# Antibody Fv replacements at a helical site on a bacterial Hpt protein

A tyrosine on one helix is the landmark of this site on the bacterial Hpt protein. Leucines lie nearby, followed across the surface by a short loop and a helix bearing glutamates. The binder is an antibody Fv. All structures and binding effects described here are computed, and none is measured.

Target sequence: MMKLPLIDWEKCVELVSGNKDLAKNLLDLFFHHLPLSHNDITSAYDKKDFKRLSDQLHKLYGACCYCAVPTLTQAINQLSEAIKTKQDMMLEKLFQNLNQEIEAVKREYGKWSEEVL

Starting Fv: VH: EVKLVESGGGLVKPGGSLKLSCAASGFDLEYSIMSWVRQTPEKRLEWVATIFALYDIVYSLDSVKGRFTFFRDNARNTLYLQMSSLRSEDTAMYFCSRRDGPSGFEYWGQGTLVTVSS VL: DVLMTQTPLSLPVGLGDQASISCRSSQSLQHSDNKDFLEWYLQKPGQSPKLLIYKASKRFSGVPDRFSGSGSGTDFTLKISRVEAEDLGVYYCFQGLGTPSTFGGGTKLEIK

Numbering is sequential along each chain. Fv residues are marked heavy or light, and all others belong to the target. Initially, the heavy chain covers the tyrosine, Y66, along with L22, L26, L29 and H33. The light chain meets E10, V13, E14, K20 and the S17–N19 loop. Each design is built on and compared with the template, the best sequence so far.

## Heavy F52→D and heavy Y59→D

Carrying heavy F52→D and Y59→D, the Fv is predicted to bind far worse than the template. In CDR-H2, heavy F52 rests against target L26 and Y66, while heavy Y59 touches L22 and hydrogen-bonds to N25. The variant yields no reliable model of the complex. Burying carboxylates against leucines is probably costly, although neither replacement is tested alone.

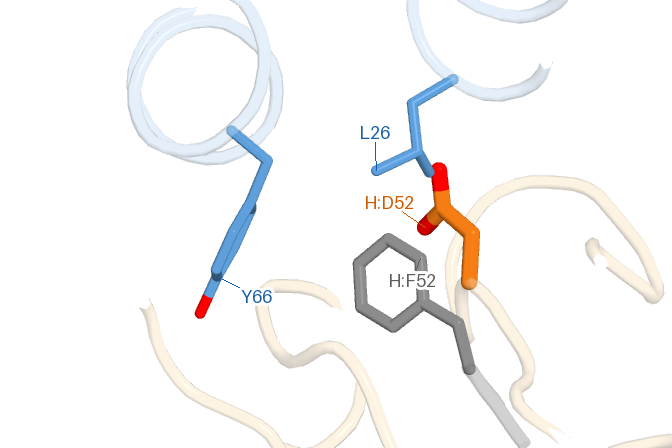
Heavy F52→D beside target L26 and Y66, with the old side chain in gray, the new one in orange and target residues in blue. Here and below, any dashes link polar atoms that lie close in one sampled model; only those that persist from model to model count as bonds in the text.

## Light F37→T and light G96→Q

In silico, light F37→T with G96→Q should leave affinity about unchanged. Light F37, in CDR-L1, lies across target E14, S17 and G18, and the smaller threonine keeps only the loop contacts. In CDR-L3, light G96 grazes N19, whereas light Q96 forms a backbone hydrogen bond with it. Elsewhere, the heavy S32 backbone gains a hydrogen bond to Y66, and light H31 loses one to E10. These changes may offset one another. The template stays.

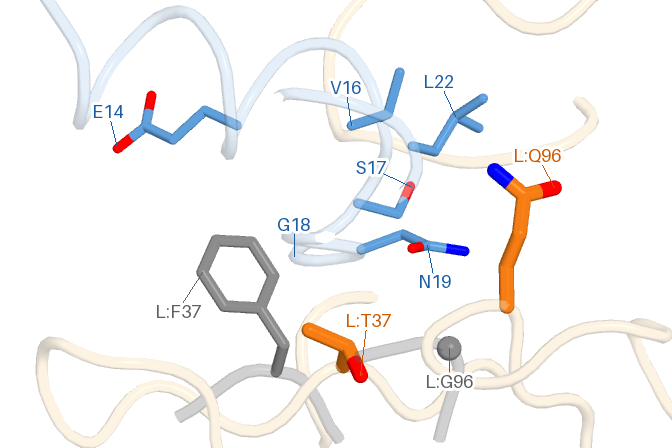
Light F37→T and G96→Q with target E14, the V16–N19 stretch and L22.

## Heavy G101→F and light T99→K

Heavy G101→F with light T99→K is a predicted loss for binding. Heavy G101, in CDR-H3, hydrogen-bonds through its backbone to target S17, and light T99, in CDR-L3, only brushes N19. The variant cannot be placed with confidence. A ring may not fit where glycine approaches the loop so closely, but the lysine could also be responsible.

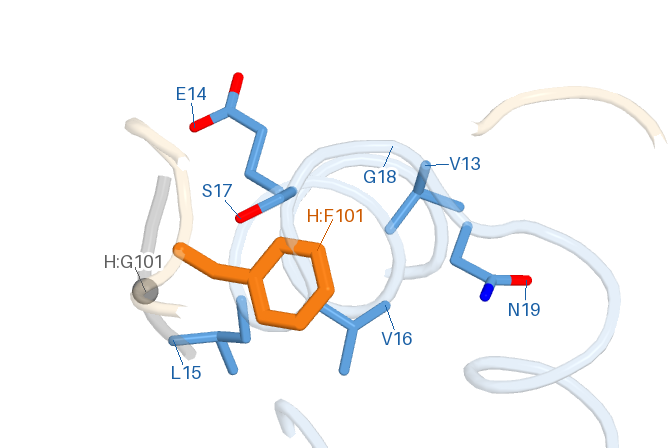
Heavy G101→F near target V13–N19, with the variant overlaid on the earlier design's pose.

## Light G96→R

For complex formation, light G96→R makes essentially no predicted difference. Where glycine scarcely reaches target N19, arginine lies against S17 and hydrogen-bonds to it. Again heavy S32 gains its bond to Y66 and light H31 loses its bond to E10. The position seems to have room for a long polar side chain without rewarding it, and the template is retained.

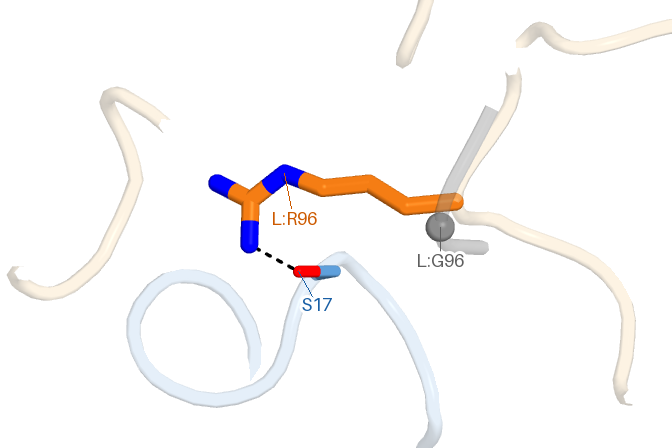
Light G96→R beside target S17, with the old binder overlaid on the new pose.

## Heavy F52→I and light L97→F

In silico, the affinity of the heavy F52→I, light L97→F variant improves over the template. Heavy I52 preserves the contacts with target L26 and Y66 and also reaches L22, so a branched aliphatic group may suit this leucine-rich surface. In CDR-L3, light F97 covers G18 as leucine does, and a flat ring can plausibly lie close to a residue with no side chain. The heavy S32 bond to Y66 appears too, but it also accompanies the neutral designs. Credit cannot be divided between the replacements, and both enter the template.

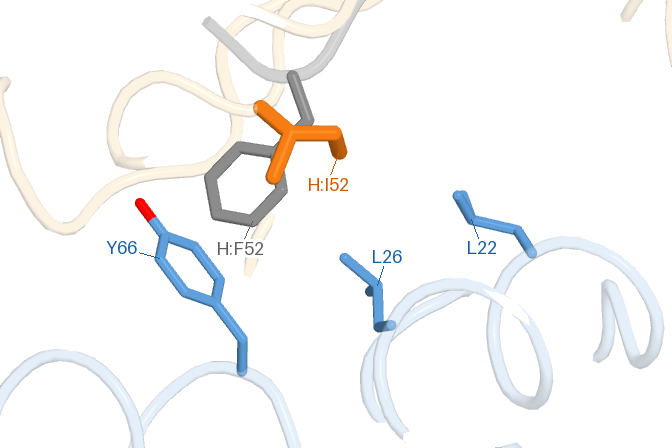
Heavy F52→I among target L22, L26 and Y66.

## Heavy P102→L

With heavy P102→L, the Fv is expected to bind less well than the template. This CDR-H3 proline sits against target E14, whereas leucine contacts K11 and L15. The light chain also loses the packing of its H31 on target K20, the salt bridge from its K35 to target E10, and the hydrogen bond from its E39 to target S17. Proline's rigidity may hold CDR-H3 in a shape that lets both chains seat properly, so it is kept.

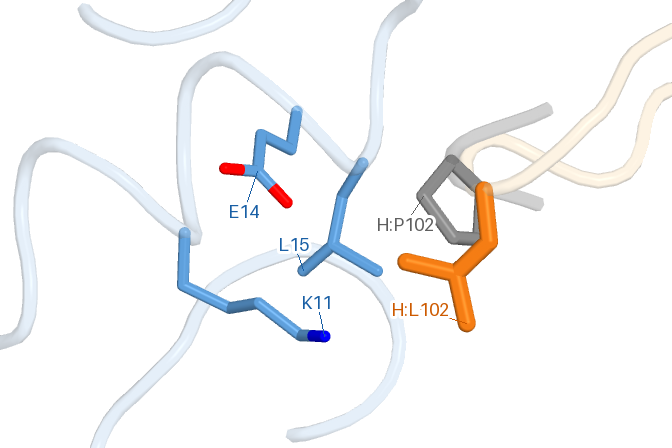
Heavy P102→L with target K11, E14 and L15.

## Light K35→S and light G96→D

Light K35→S with G96→D should sharply lower affinity in silico. In the template, light K35 of CDR-L1 forms salt bridges with target E10 and E14, and light G96 skims V16, S17 and N19. No dependable pose emerges for the variant. Removing a positive charge and adding a negative one probably disfavors binding near the glutamates. Light position 96 tolerates glutamine and arginine, so size alone is an unlikely cause.

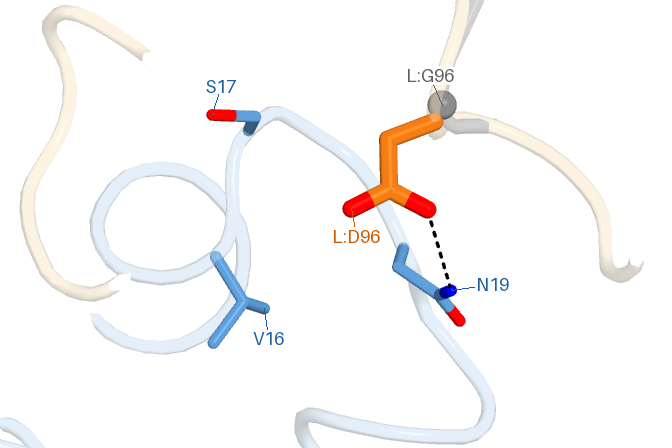
Light G96→D near target V16, S17 and N19.

## Light K35→Y and light F97→H

Together, light K35→Y and F97→H are a large predicted loss for binding. Light Y35 offers a hydrogen bond to target E14 in place of lysine's salt bridges. Light H97 exchanges packing on G18 for a hydrogen bond to its backbone. Neither bond necessarily repays the charge pairing or nonpolar contact given up, and the template stands.

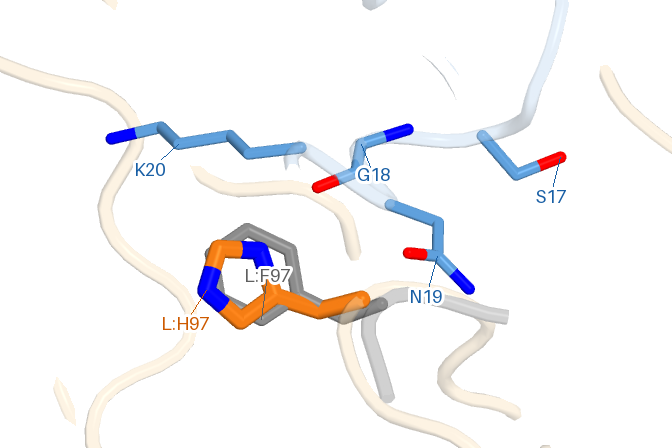
Light F97→H beside target S17, G18, N19 and K20.

## Heavy I33→F

The computed consequence of heavy I33→F is a gain in binding. In CDR-H1, isoleucine contacts only target Y66, while phenylalanine extends to V16 and L26 as well. The larger ring appears to fill nonpolar space among these residues, outweighing the loss of the light E39 hydrogen bond to S17. The gain belongs to this replacement alone, and it joins the template.

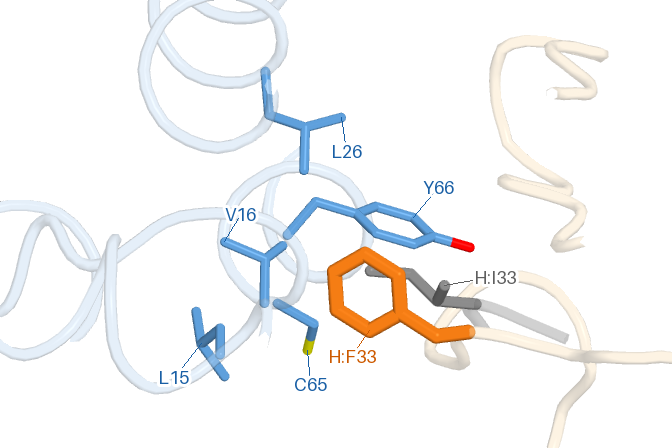
Heavy I33→F among target L15, V16, L26, C65 and Y66.

## Light F37→Y and light F97→H

The modelled affinity of the light F37→Y, F97→H variant declines relative to the template. Light Y37 retains the contacts with target E14, S17 and G18. Light H97 this time both touches G18 and hydrogen-bonds to its backbone. However, light K35 loses its salt bridge to E10, and light D33 approaches the like-charged E10 and E14. Histidine at light 97 recurs in weaker designs, which casts suspicion on it without isolating it.

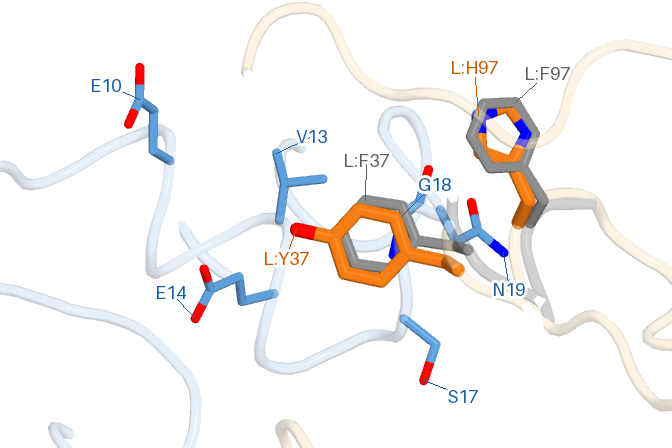
Light F37→Y and F97→H with target E10, V13, E14 and the S17–N19 loop.

## Heavy Y31→D and heavy F33→A

Bearing heavy Y31→D and F33→A, the Fv is predicted to bind worse than the template. In CDR-H1, heavy Y31 lies against target H58 and G62, and heavy F33 against V16, L26 and Y66. Both new residues make only backbone hydrogen bonds to Y66, while those from heavy E30 and S32 disappear. Heavy A53 gains contact with Y66 and light S32 bonds to E10, but these apparently cannot make up for the missing rings.

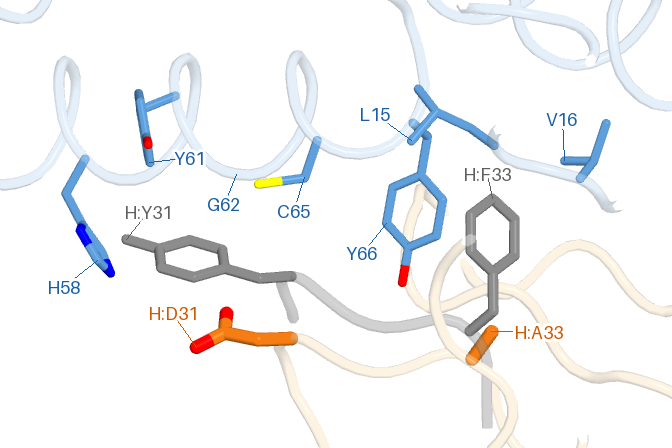
Heavy Y31→D and F33→A with target L15, V16, H58, Y61, G62, C65 and Y66.

## Heavy I57→V and light F37→Y

In silico, heavy I57→V with light F37→Y should raise affinity. In CDR-H2, valine contacts target L29 just as isoleucine does, and light Y37 covers the same E14, S17 and G18 as phenylalanine. Light K35 again loses its bridge to E10, and light D33 moves near that glutamate. The contacts do not explain the gain. Both replacements are carried forward, and their compatibility with better predicted binding points further toward histidine as the liability in the earlier light Y37 design.

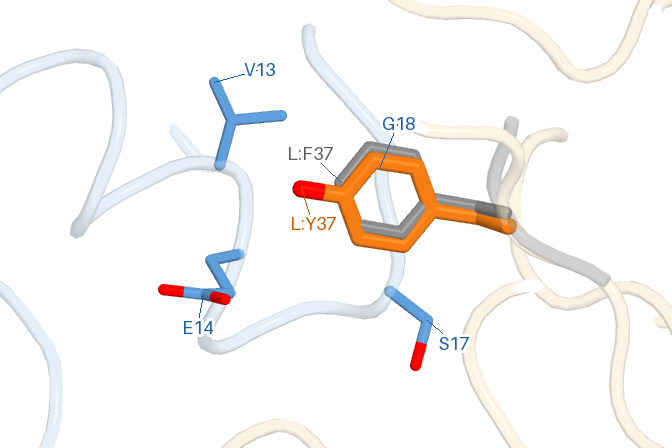
Light F37→Y against target V13, E14, S17 and G18.

## Heavy R99→K and light G98→S

Heavy R99→K with light G98→S is predicted to be roughly binding-neutral. In CDR-H3, lysine preserves arginine's hydrogen bond to target S17. In CDR-L3, serine stays as marginal to N19 as glycine. These conservative replacements leave the contacts intact and are not adopted.

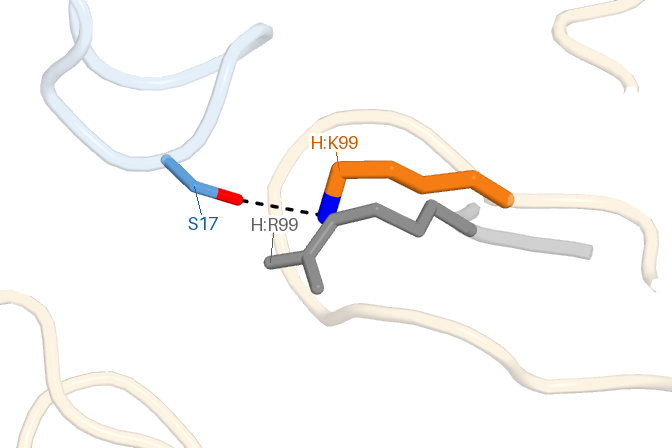
Heavy R99→K beside target S17.

## Heavy Y55→N

The effect of heavy Y55→N on complex formation is a large predicted loss. This CDR-H2 tyrosine packs against target L29 and H33, whereas asparagine hardly reaches L29. The disturbance extends to Y66, which gains contact with heavy A53 but loses heavy I52 and the backbone bonds from heavy E30 and S32. The ring thus seems both to bury surface and to position the heavy chain, and it remains in the template.

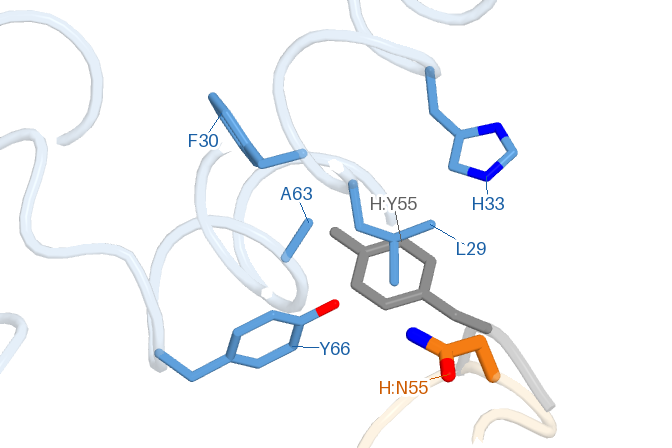
Heavy Y55→N with target L29, F30, H33, A63 and Y66.

## Light E39→T

With light E39→T, computed affinity falls relative to the template. This glutamate at the end of CDR-L1 makes only slight contact with target S17, and threonine makes no consistent contact. Light K55, in CDR-L2, also stops packing against E14. Direct contacts explain little here, and the glutamate may instead support neighboring side chains.

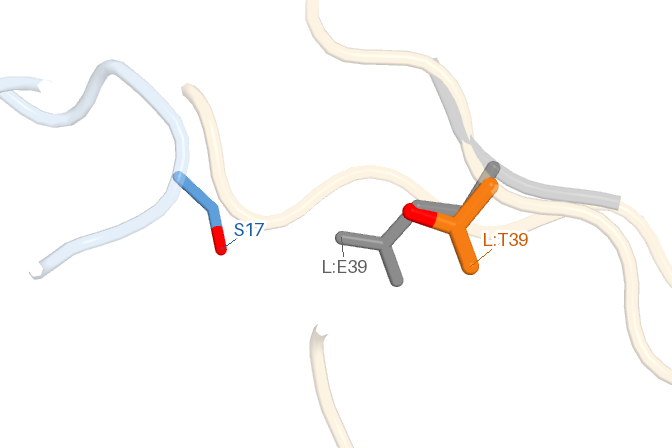
Light E39→T near target S17.

## What the predictions favor at this site

The best design carries heavy I33→F, F52→I and I57→V with light F37→Y and L97→F. It is predicted to bind far better than the starting Fv, and its interface is modelled with moderate confidence.

Final Fv: VH: EVKLVESGGGLVKPGGSLKLSCAASGFDLEYSFMSWVRQTPEKRLEWVATIIALYDVVYSLDSVKGRFTFFRDNARNTLYLQMSSLRSEDTAMYFCSRRDGPSGFEYWGQGTLVTVSS VL: DVLMTQTPLSLPVGLGDQASISCRSSQSLQHSDNKDYLEWYLQKPGQSPKLLIYKASKRFSGVPDRFSGSGSGTDFTLKISRVEAEDLGVYYCFQGFGTPSTFGGGTKLEIK

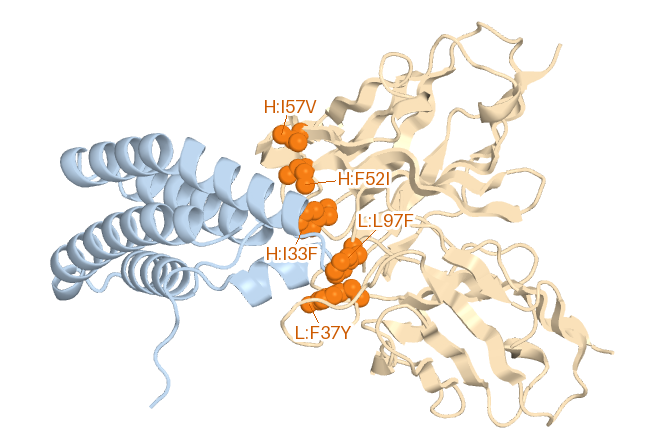
The final complex, with the target in pale blue, the binder in pale orange and side chains that differ from the start as orange spheres.

Around target Y66 and the leucines, the predictions favor nonpolar packing. The clearest cases are aromatic rings at heavy 33, against V16, L26 and Y66, and at heavy 55, against L29 and H33. Branched aliphatic side chains suit heavy 52 and 57, with tyrosines retained at heavy 31 and 59. Designs that put small or acidic residues in place of these rings fare worse.

At the target's S17–N19 loop, the preferred combination is tyrosine at light 37, phenylalanine at light 97 and a basic hydrogen-bond donor at heavy 99. Lysines at light 35 and 55 complement target E14. Heavy P102 and light E39 are best kept, as is heavy G101 on weaker evidence. The predictions argue against removing positive charge near the glutamates, and against trading a well-packed ring for a hydrogen bond.